Reshaping a helical minibinder against a bZIP transcription factor

The starting design is a 94-residue minibinder whose two helices lie along a largely helical stretch of its target, a bZIP transcription factor. All structures and effects on binding described here come from computer prediction, and none from measurement at the bench.

Target sequence: MGFGDTAKKIQTLADRAERTYKKISELRDEVDETQETVIDTSERVQRLENEMAEQRAVLDAVAEEVGVDLQRVSTEAHITDAEESASDGDGDTSDDGSGGA

Starting binder: NLQQIRQILRQYRRKQRQLVDEQEEEQQQLLRRQLQRIVQIRRNGGDDEDALEQLRQVVRQSIIQDQQISQKYEQRRRQLNQRGMMMLMMALNS

In silico complex, binder last:
Amino acid sequence: MGFGDTAKKIQTLADRAERTYKKISELRDEVDETQETVIDTSERVQRLENEMAEQRAVLDAVAEEVGVDLQRVSTEAHITDAEESASDGDGDTSDDGSGGA
Amino acid sequence: NLQQIRQILRQYRRKQRQLVDEQEEEQQQLLRRQLQRIVQIRRNGGDDEDALEQLRQVVRQSIIQDQQISQKYEQRRRQLNQRGMMMLMMALNS
Repeated sequence: MGFGDTAKKIQTLADRAERTYKKISELRDEVDETQETVIDTSERVQRLENEMAEQRAVLDAVAEEVGVDLQRVSTEAHITDAEESASDGDGDTSDDGSGGA
Repeated sequence: NLQQIRQILRQYRRKQRQLVDEQEEEQQQLLRRQLQRIVQIRRNGGDDEDALEQLRQVVRQSIIQDQQISQKYEQRRRQLNQRGMMMLMMALNS
């Protein structure tokens, strides 16, 4: 085996190592993008849940005003959220006082 | 197989984004329908007892449907995660 043959074999190994490194780097990039996606979608779900909790507080207040039994509705929906009691405050009279609105 | 794993991860990302997009849309559509029904009931009946009972029904169904949508998407995300893990484990063992 001459010196030129050894140099060719070293070059071949170096080329294969470079291709392997590129494939590993591409996989790392795909994992990083997946982690970003999980974080982004989890944050969107959390925001949606917070918005739903705010809507639920309004619905609970309306339910108290119109006489819906919130405990019964929670049981039917299989909701574990025990904080369904709306405030007892009647502060907003938006449509109650208008005759026929 | 690195290409197989890459494809699995790309599909998982697409489906994750699709699920949250669909949940946001479905919850927003429900809210719009709830509000439209409430406004229509107030316009048509005002304060009579029939209108009040219709309002009770809208509020009751709104609470139930919101929770059903949330539970549906929680289950779909769990299933997506379970399938993604299974596909990755199979690709790593091949």

The binder's first helix follows the target from Lys23 to Met52, and much of this contact is polar. Binder Arg6, Arg10 and Arg13 converge on the target's Glu30, while binder Asp21 and Glu24 pair with its Arg44. The second helix covers greasier ground, including the target's Leu59, Ala63, Val66, Val68 and Val73. Each mutant is made from the running best and compared with it, beginning with this design.

1. Tryptophan's smaller aromatic cousin, tyrosine, goes in place of Arg56, and the mutant comes out behind in the prediction. The arginine lies against the target's Val66 and Val68 and hydrogen-bonds to the Val66 backbone. Tyrosine keeps Val68 but turns toward the target's Arg72 and Val73, with a hydrogen bond to Glu76. The pose shifts, and binder Val59 and Ser62 lose their neighbouring contacts. The new interactions apparently do not make up for the hold on Val66.

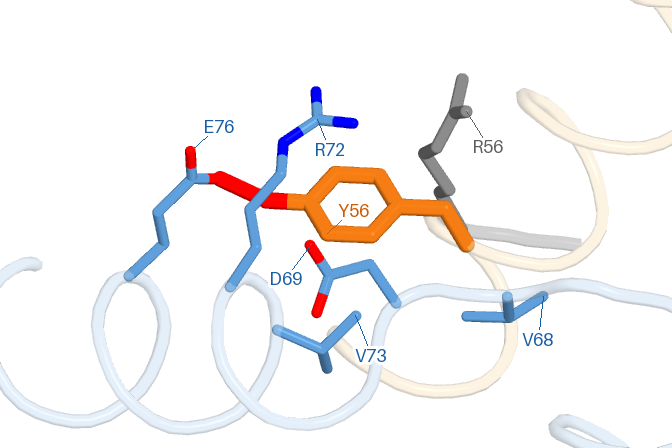
Tyrosine in place of Arg56 near the target's Val68, Arg72, Val73 and Glu76, with the old side chain gray, the new one orange and target residues blue. Each close-up shows one of several predicted models, with close polar atoms joined by dashes; the description keeps to bonds found in a majority of the models.

2. Aspartate in place of Arg42 is predicted to weaken binding. Neither side chain has a consistent partner in these models, and the only contact lost is far away, between binder Leu9 and target Val31. The contacts offer little explanation, though an added negative charge may sit poorly with so acidic a target.

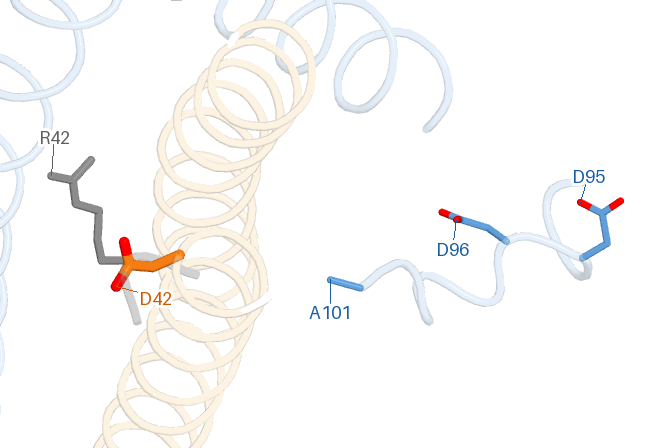
Aspartate in place of Arg42, with the target's Asp95, Asp96 and Ala101.

3. With lysine in place of Arg83, the score is essentially unchanged. The swap preserves the charge at a position that makes no lasting contact with the target. Binder Asp66 slips off the target's Met52 at no evident cost, and the starting design remains the running best.

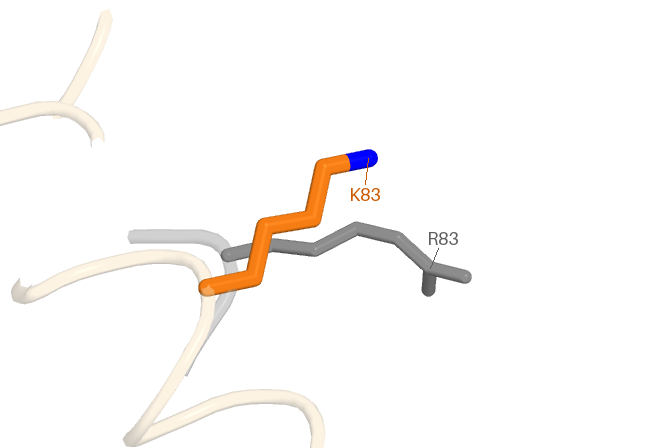
Lysine in place of Arg83, with no target residue near enough to show.

4. Histidine goes in place of Arg13, and the modelled interface deteriorates sharply. This arginine forms salt bridges with the target's Glu30 and Glu33, hydrogen-bonds to Thr34 and the Glu30 backbone, and rests along Thr37. The mutant cannot be placed on the target with confidence, so there are no new contacts to read. Histidine is shorter and mostly uncharged, and presumably cannot sustain that network.

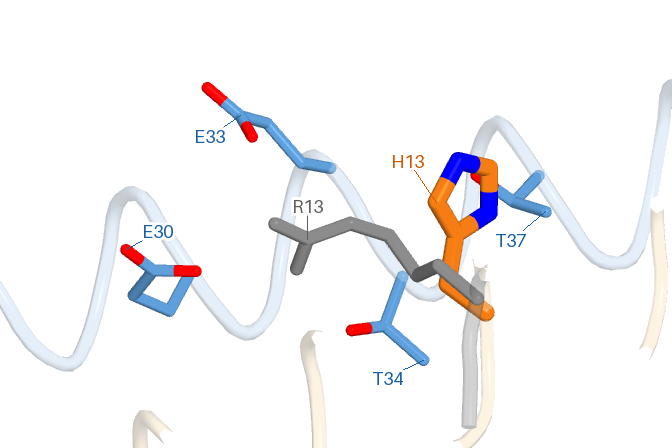
Histidine in place of Arg13, beside the target's Glu30, Glu33, Thr34 and Thr37.

5. This mutant has isoleucine in place of Arg10, methionine in place of Arg13 and glutamine in place of Arg56, and it comes out far behind in the prediction. Again no reliable pose emerges. The first two swaps remove charged partners of the target's Glu30, and the third removes the arginine that holds its Val66. The blame cannot be divided, but the result agrees with mutant 4 in suggesting that length alone, without charge, may not suffice at binder position 13.

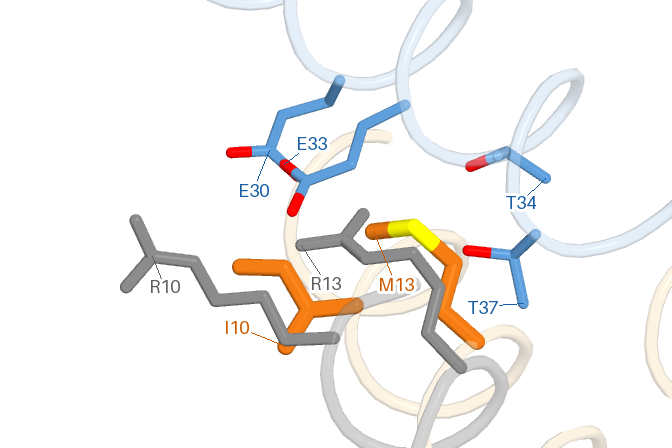
Methionine in place of Arg13 and isoleucine in place of Arg10, with the target's Glu30, Glu33, Thr34 and Thr37.

6. Leucine in place of Glu24 is predicted to diminish binding greatly. A salt bridge to the target's Arg44 gives way to hydrophobic contact with its Leu48, and the binder moves. Binder Leu31, Ile38 and Arg42 find partners, while Gln27 leaves the target's Met52 and Ile63 leaves the target's Arg56 and Leu59. The lost charge pair probably helps hold the helices in register.

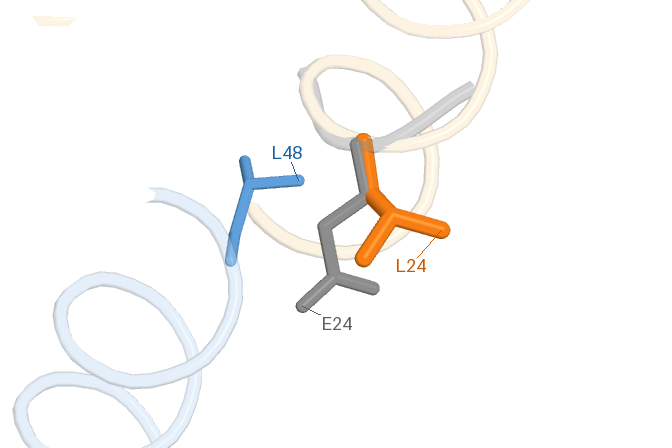
Leucine in place of Glu24, next to the target's Leu48.

7. Valine in place of Leu2, tyrosine in place of Arg56 and methionine in place of Ile63 together give a mutant that is inferior by the score. Valine still reaches the target's Lys23 but not Leu27. Tyrosine now sits on the target's Ala63, and methionine keeps the target's Arg56 while giving up Leu59 and Val73. The pose shifts and other packing thins. As in mutant 1, the backbone bond to target Val66 is gone, although any of these swaps could contribute.

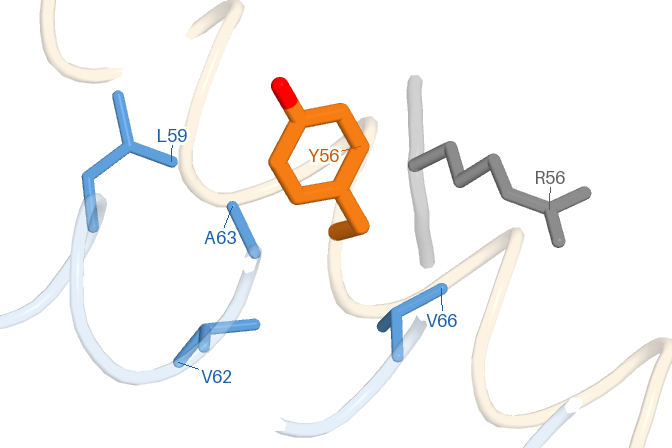
Tyrosine in place of Arg56, with the target's Leu59, Val62, Ala63 and Val66.

8. With phenylalanine in place of Glu24, the modelled interface deteriorates. Like leucine, the ring settles on the target's Leu48, the bridge to Arg44 disappears and the pose changes. Binder Gln16 gains a hydrogen bond to target Thr41, but Arg17 loses its bond to Thr37, and the second helix sheds some packing. The setback is smaller than with leucine, yet both results suggest that the acid is worth more here than added hydrophobic surface.

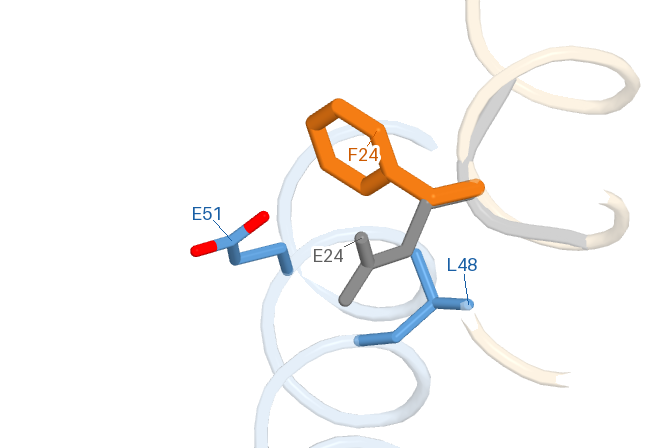
Phenylalanine in place of Glu24, near the target's Leu48 and Glu51.

9. Lysine in place of Arg6, leucine in place of Gln16 and arginine in place of Gln28 are together predicted to strengthen binding. Lysine stays against the target's Glu30 but makes its salt bridge with Glu26. Leucine nestles against the target's Val38 and Thr41, where glutamine only grazed the surface. Arginine turns an idle position into a salt bridge with target Glu51. The pose adjusts, costing some packing at binder Ile5, Leu9 and Ile63. Each swap makes chemical sense, but none can be credited alone. All three are carried forward in the new running best.

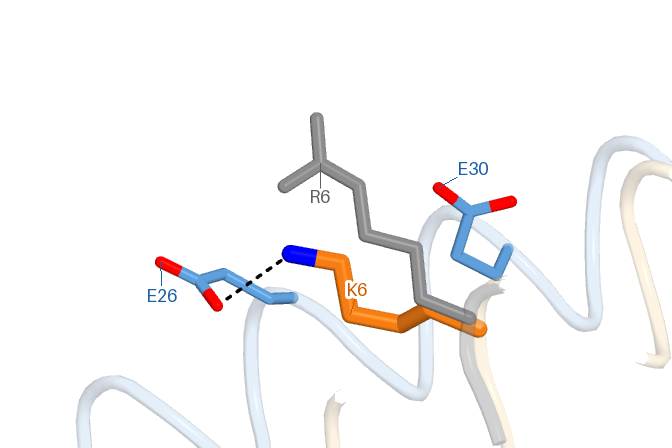
Lysine in place of Arg6, with the target's Glu26 and Glu30.

10. Asparagine goes in place of Leu35, and the mutant comes out ahead in the prediction. The leucine only brushes the target's Leu59, whereas asparagine hydrogen-bonds to its Gln55. As the pose shifts, binder Gln34 also bonds to Gln55, Gln27 bonds to the backbone of target Leu48, and Ile63 regains target Leu59. A small amide facing another amide seems more useful than a leucine with little to bury. This mutant becomes the running best.

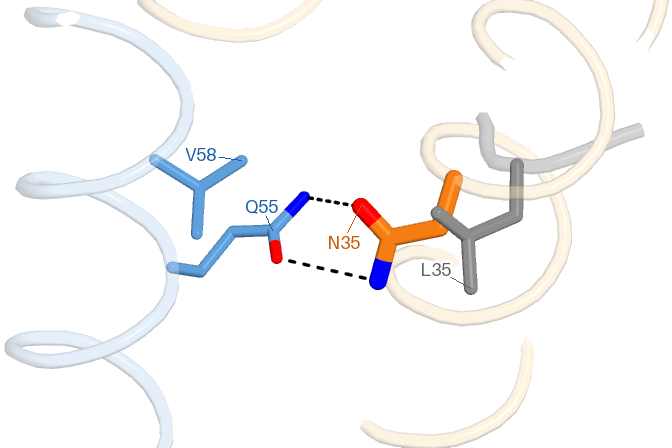
Asparagine in place of Leu35, beside the target's Gln55 and Val58.

11. Threonine in place of Leu2, asparagine in place of Gln71 and arginine in place of Glu74 leave the prediction about level. Threonine keeps the target's Leu27 but loses Lys23, and binder Ile5 returns to Leu27. Asparagine adds a hydrogen bond to target Asp81, and arginine replaces a like-charge encounter with target Glu49 by a salt bridge. These attractive contacts bring no net gain, perhaps because they are exposed or are offset by the smaller residue at position 2. The swaps are not kept.

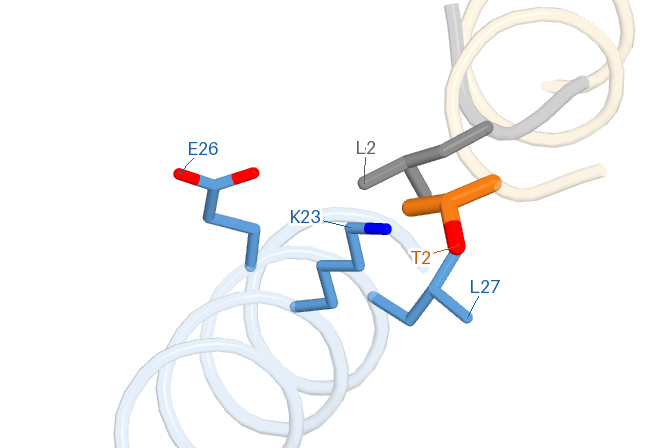
Threonine in place of Leu2, with the target's Lys23, Glu26 and Leu27.

12. Aspartate in place of Gln3 makes no appreciable difference to predicted binding. Neither residue engages the target steadily, so the new charge goes unpaired. Binder Gln67 loses touch with target Ala77 without apparent harm, and the running best stands.

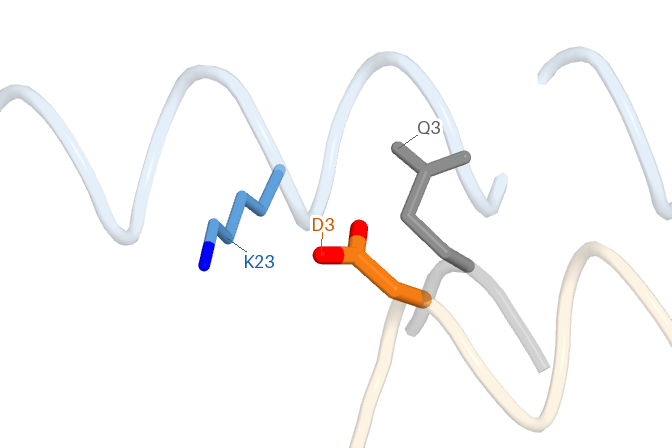
Aspartate in place of Gln3, with the target's Lys23.

13. With tryptophan in place of Arg60, the modelled interface holds steady. Arginine lies on the target's Val68 and Val73. The indole keeps Val73 and spreads onto Arg72 and Glu76, while binder Val59 takes over Val68. This looks like an even exchange of packing, and it is not carried forward.

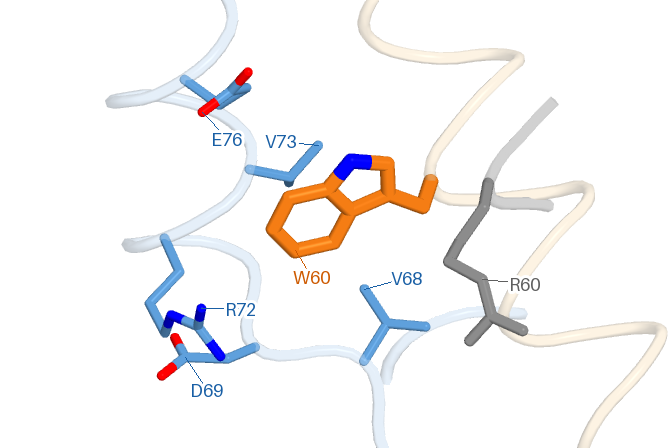
Tryptophan in place of Arg60, among the target's Val68, Arg72, Val73 and Glu76.

14. Serine in place of Leu2, glutamate in place of Lys6 and phenylalanine in place of Leu55 are predicted to diminish binding as a set. Serine scarcely reaches the target's Lys23 and misses Leu27. Glutamate trades a salt bridge for a position close to the target's like-charged Glu26 and Glu30. Phenylalanine leaves target Val66 for Leu59, Val62 and Ala63. The binder shifts, gaining some packing at Ile5 and Leu9 but losing its links to the target's Glu51 and Gln55. Charge repulsion is a plausible cause, though it is not tested alone.

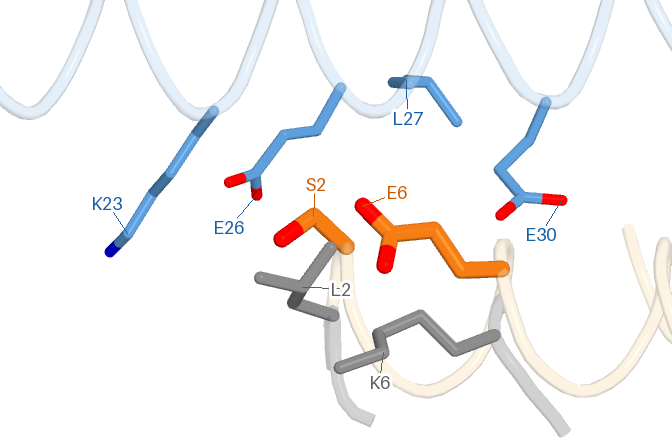
Glutamate in place of Lys6 and serine in place of Leu2, with the target's Lys23, Glu26, Leu27 and Glu30.

15. Asparagine in place of Asp66 scores much the same as the running best and is not adopted. Both side chains rest on the target's Met52, which suggests that this contact depends on shape more than charge.

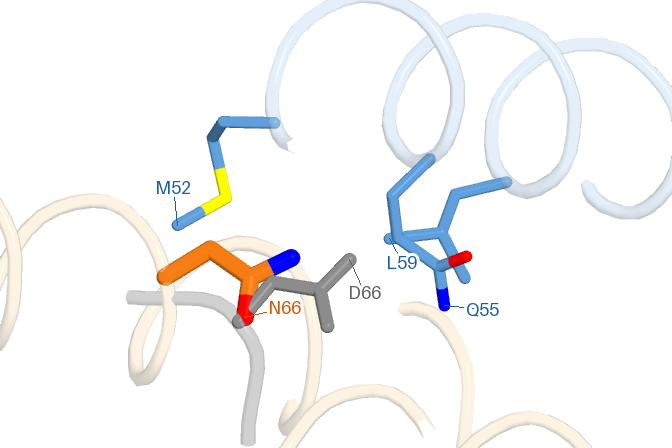
Asparagine in place of Asp66, near the target's Met52, Gln55 and Leu59.

16. Tryptophan in place of Gln27 comes out even in the prediction. Glutamine touches the target's Leu48 and Met52 and bonds to the Leu48 backbone. Tryptophan instead bonds to Glu51 and covers Glu51, Met52 and Gln55. Binder Ser70 gains target Met52 as Leu31 and Asp66 lose it, and Gln67 comes off target Ala77. The larger ring seems to redistribute contact without adding to it, so the glutamine stays.

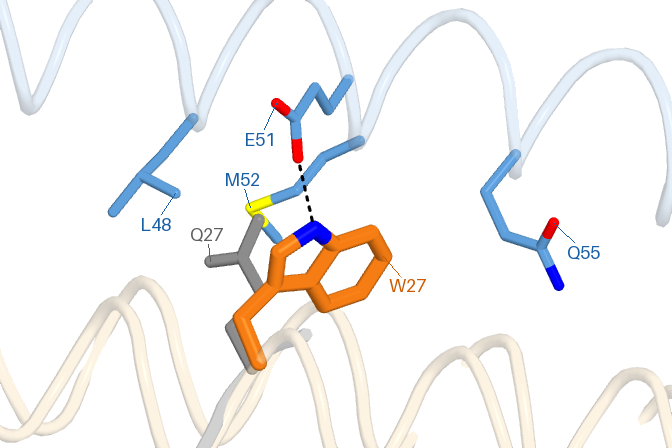
Tryptophan in place of Gln27, with the target's Leu48, Glu51, Met52 and Gln55.

The best design overall is mutant 10, which carries Lys6, Leu16, Arg28 and Asn35. It is superior to the starting design by the score, and its interface is modelled with confidence.

Final binder: NLQQIKQILRQYRRKLRQLVDEQEEEQRQLLRRQNQRIVQIRRNGGDDEDALEQLRQVVRQSIIQDQQISQKYEQRRRQLNQRGMMMLMMALNS

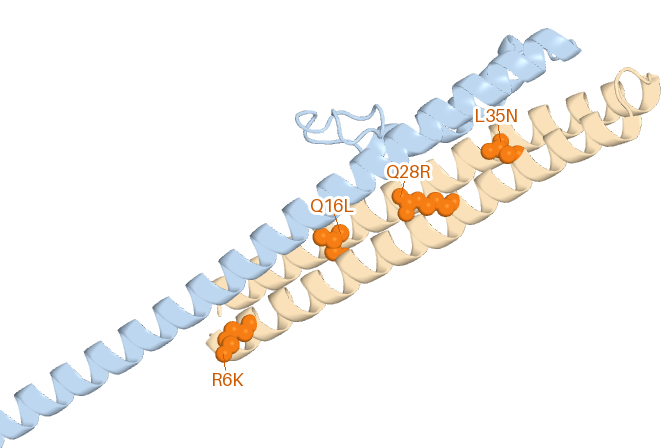
The final complex, with the target pale blue, the binder pale orange and the side chains that differ from the start as orange spheres.

The predictions favor a binder that answers this target's charges along the length of its helix. The acidic patch of Glu26, Glu30 and Glu33 calls for long, basic side chains, above all arginine at binder position 13, supported by Lys6 and Arg10. The target's Arg44 wants an acid at binder position 24, alongside Asp21. Its Gln55 suits a small amide at position 35. Leucine at 16 against the target's Val38 and Thr41, and arginine at 28 opposite its Glu51, are favored as part of a group with Lys6.

On the second helix, the models prefer Arg56 bonded to the backbone of target Val66, amid hydrophobic packing from binder Leu52, Leu55, Val59 and Ile63. Binder positions 3, 27, 60, 66 and 83 tolerate the swaps tried. The predictions argue against removing the arginines at 13 and 56, putting hydrophobic residues at 24, or placing an acid at 42 and probably at 6. Extra bulk or a new contact is not expected to help by itself, especially when it displaces a well-placed polar interaction.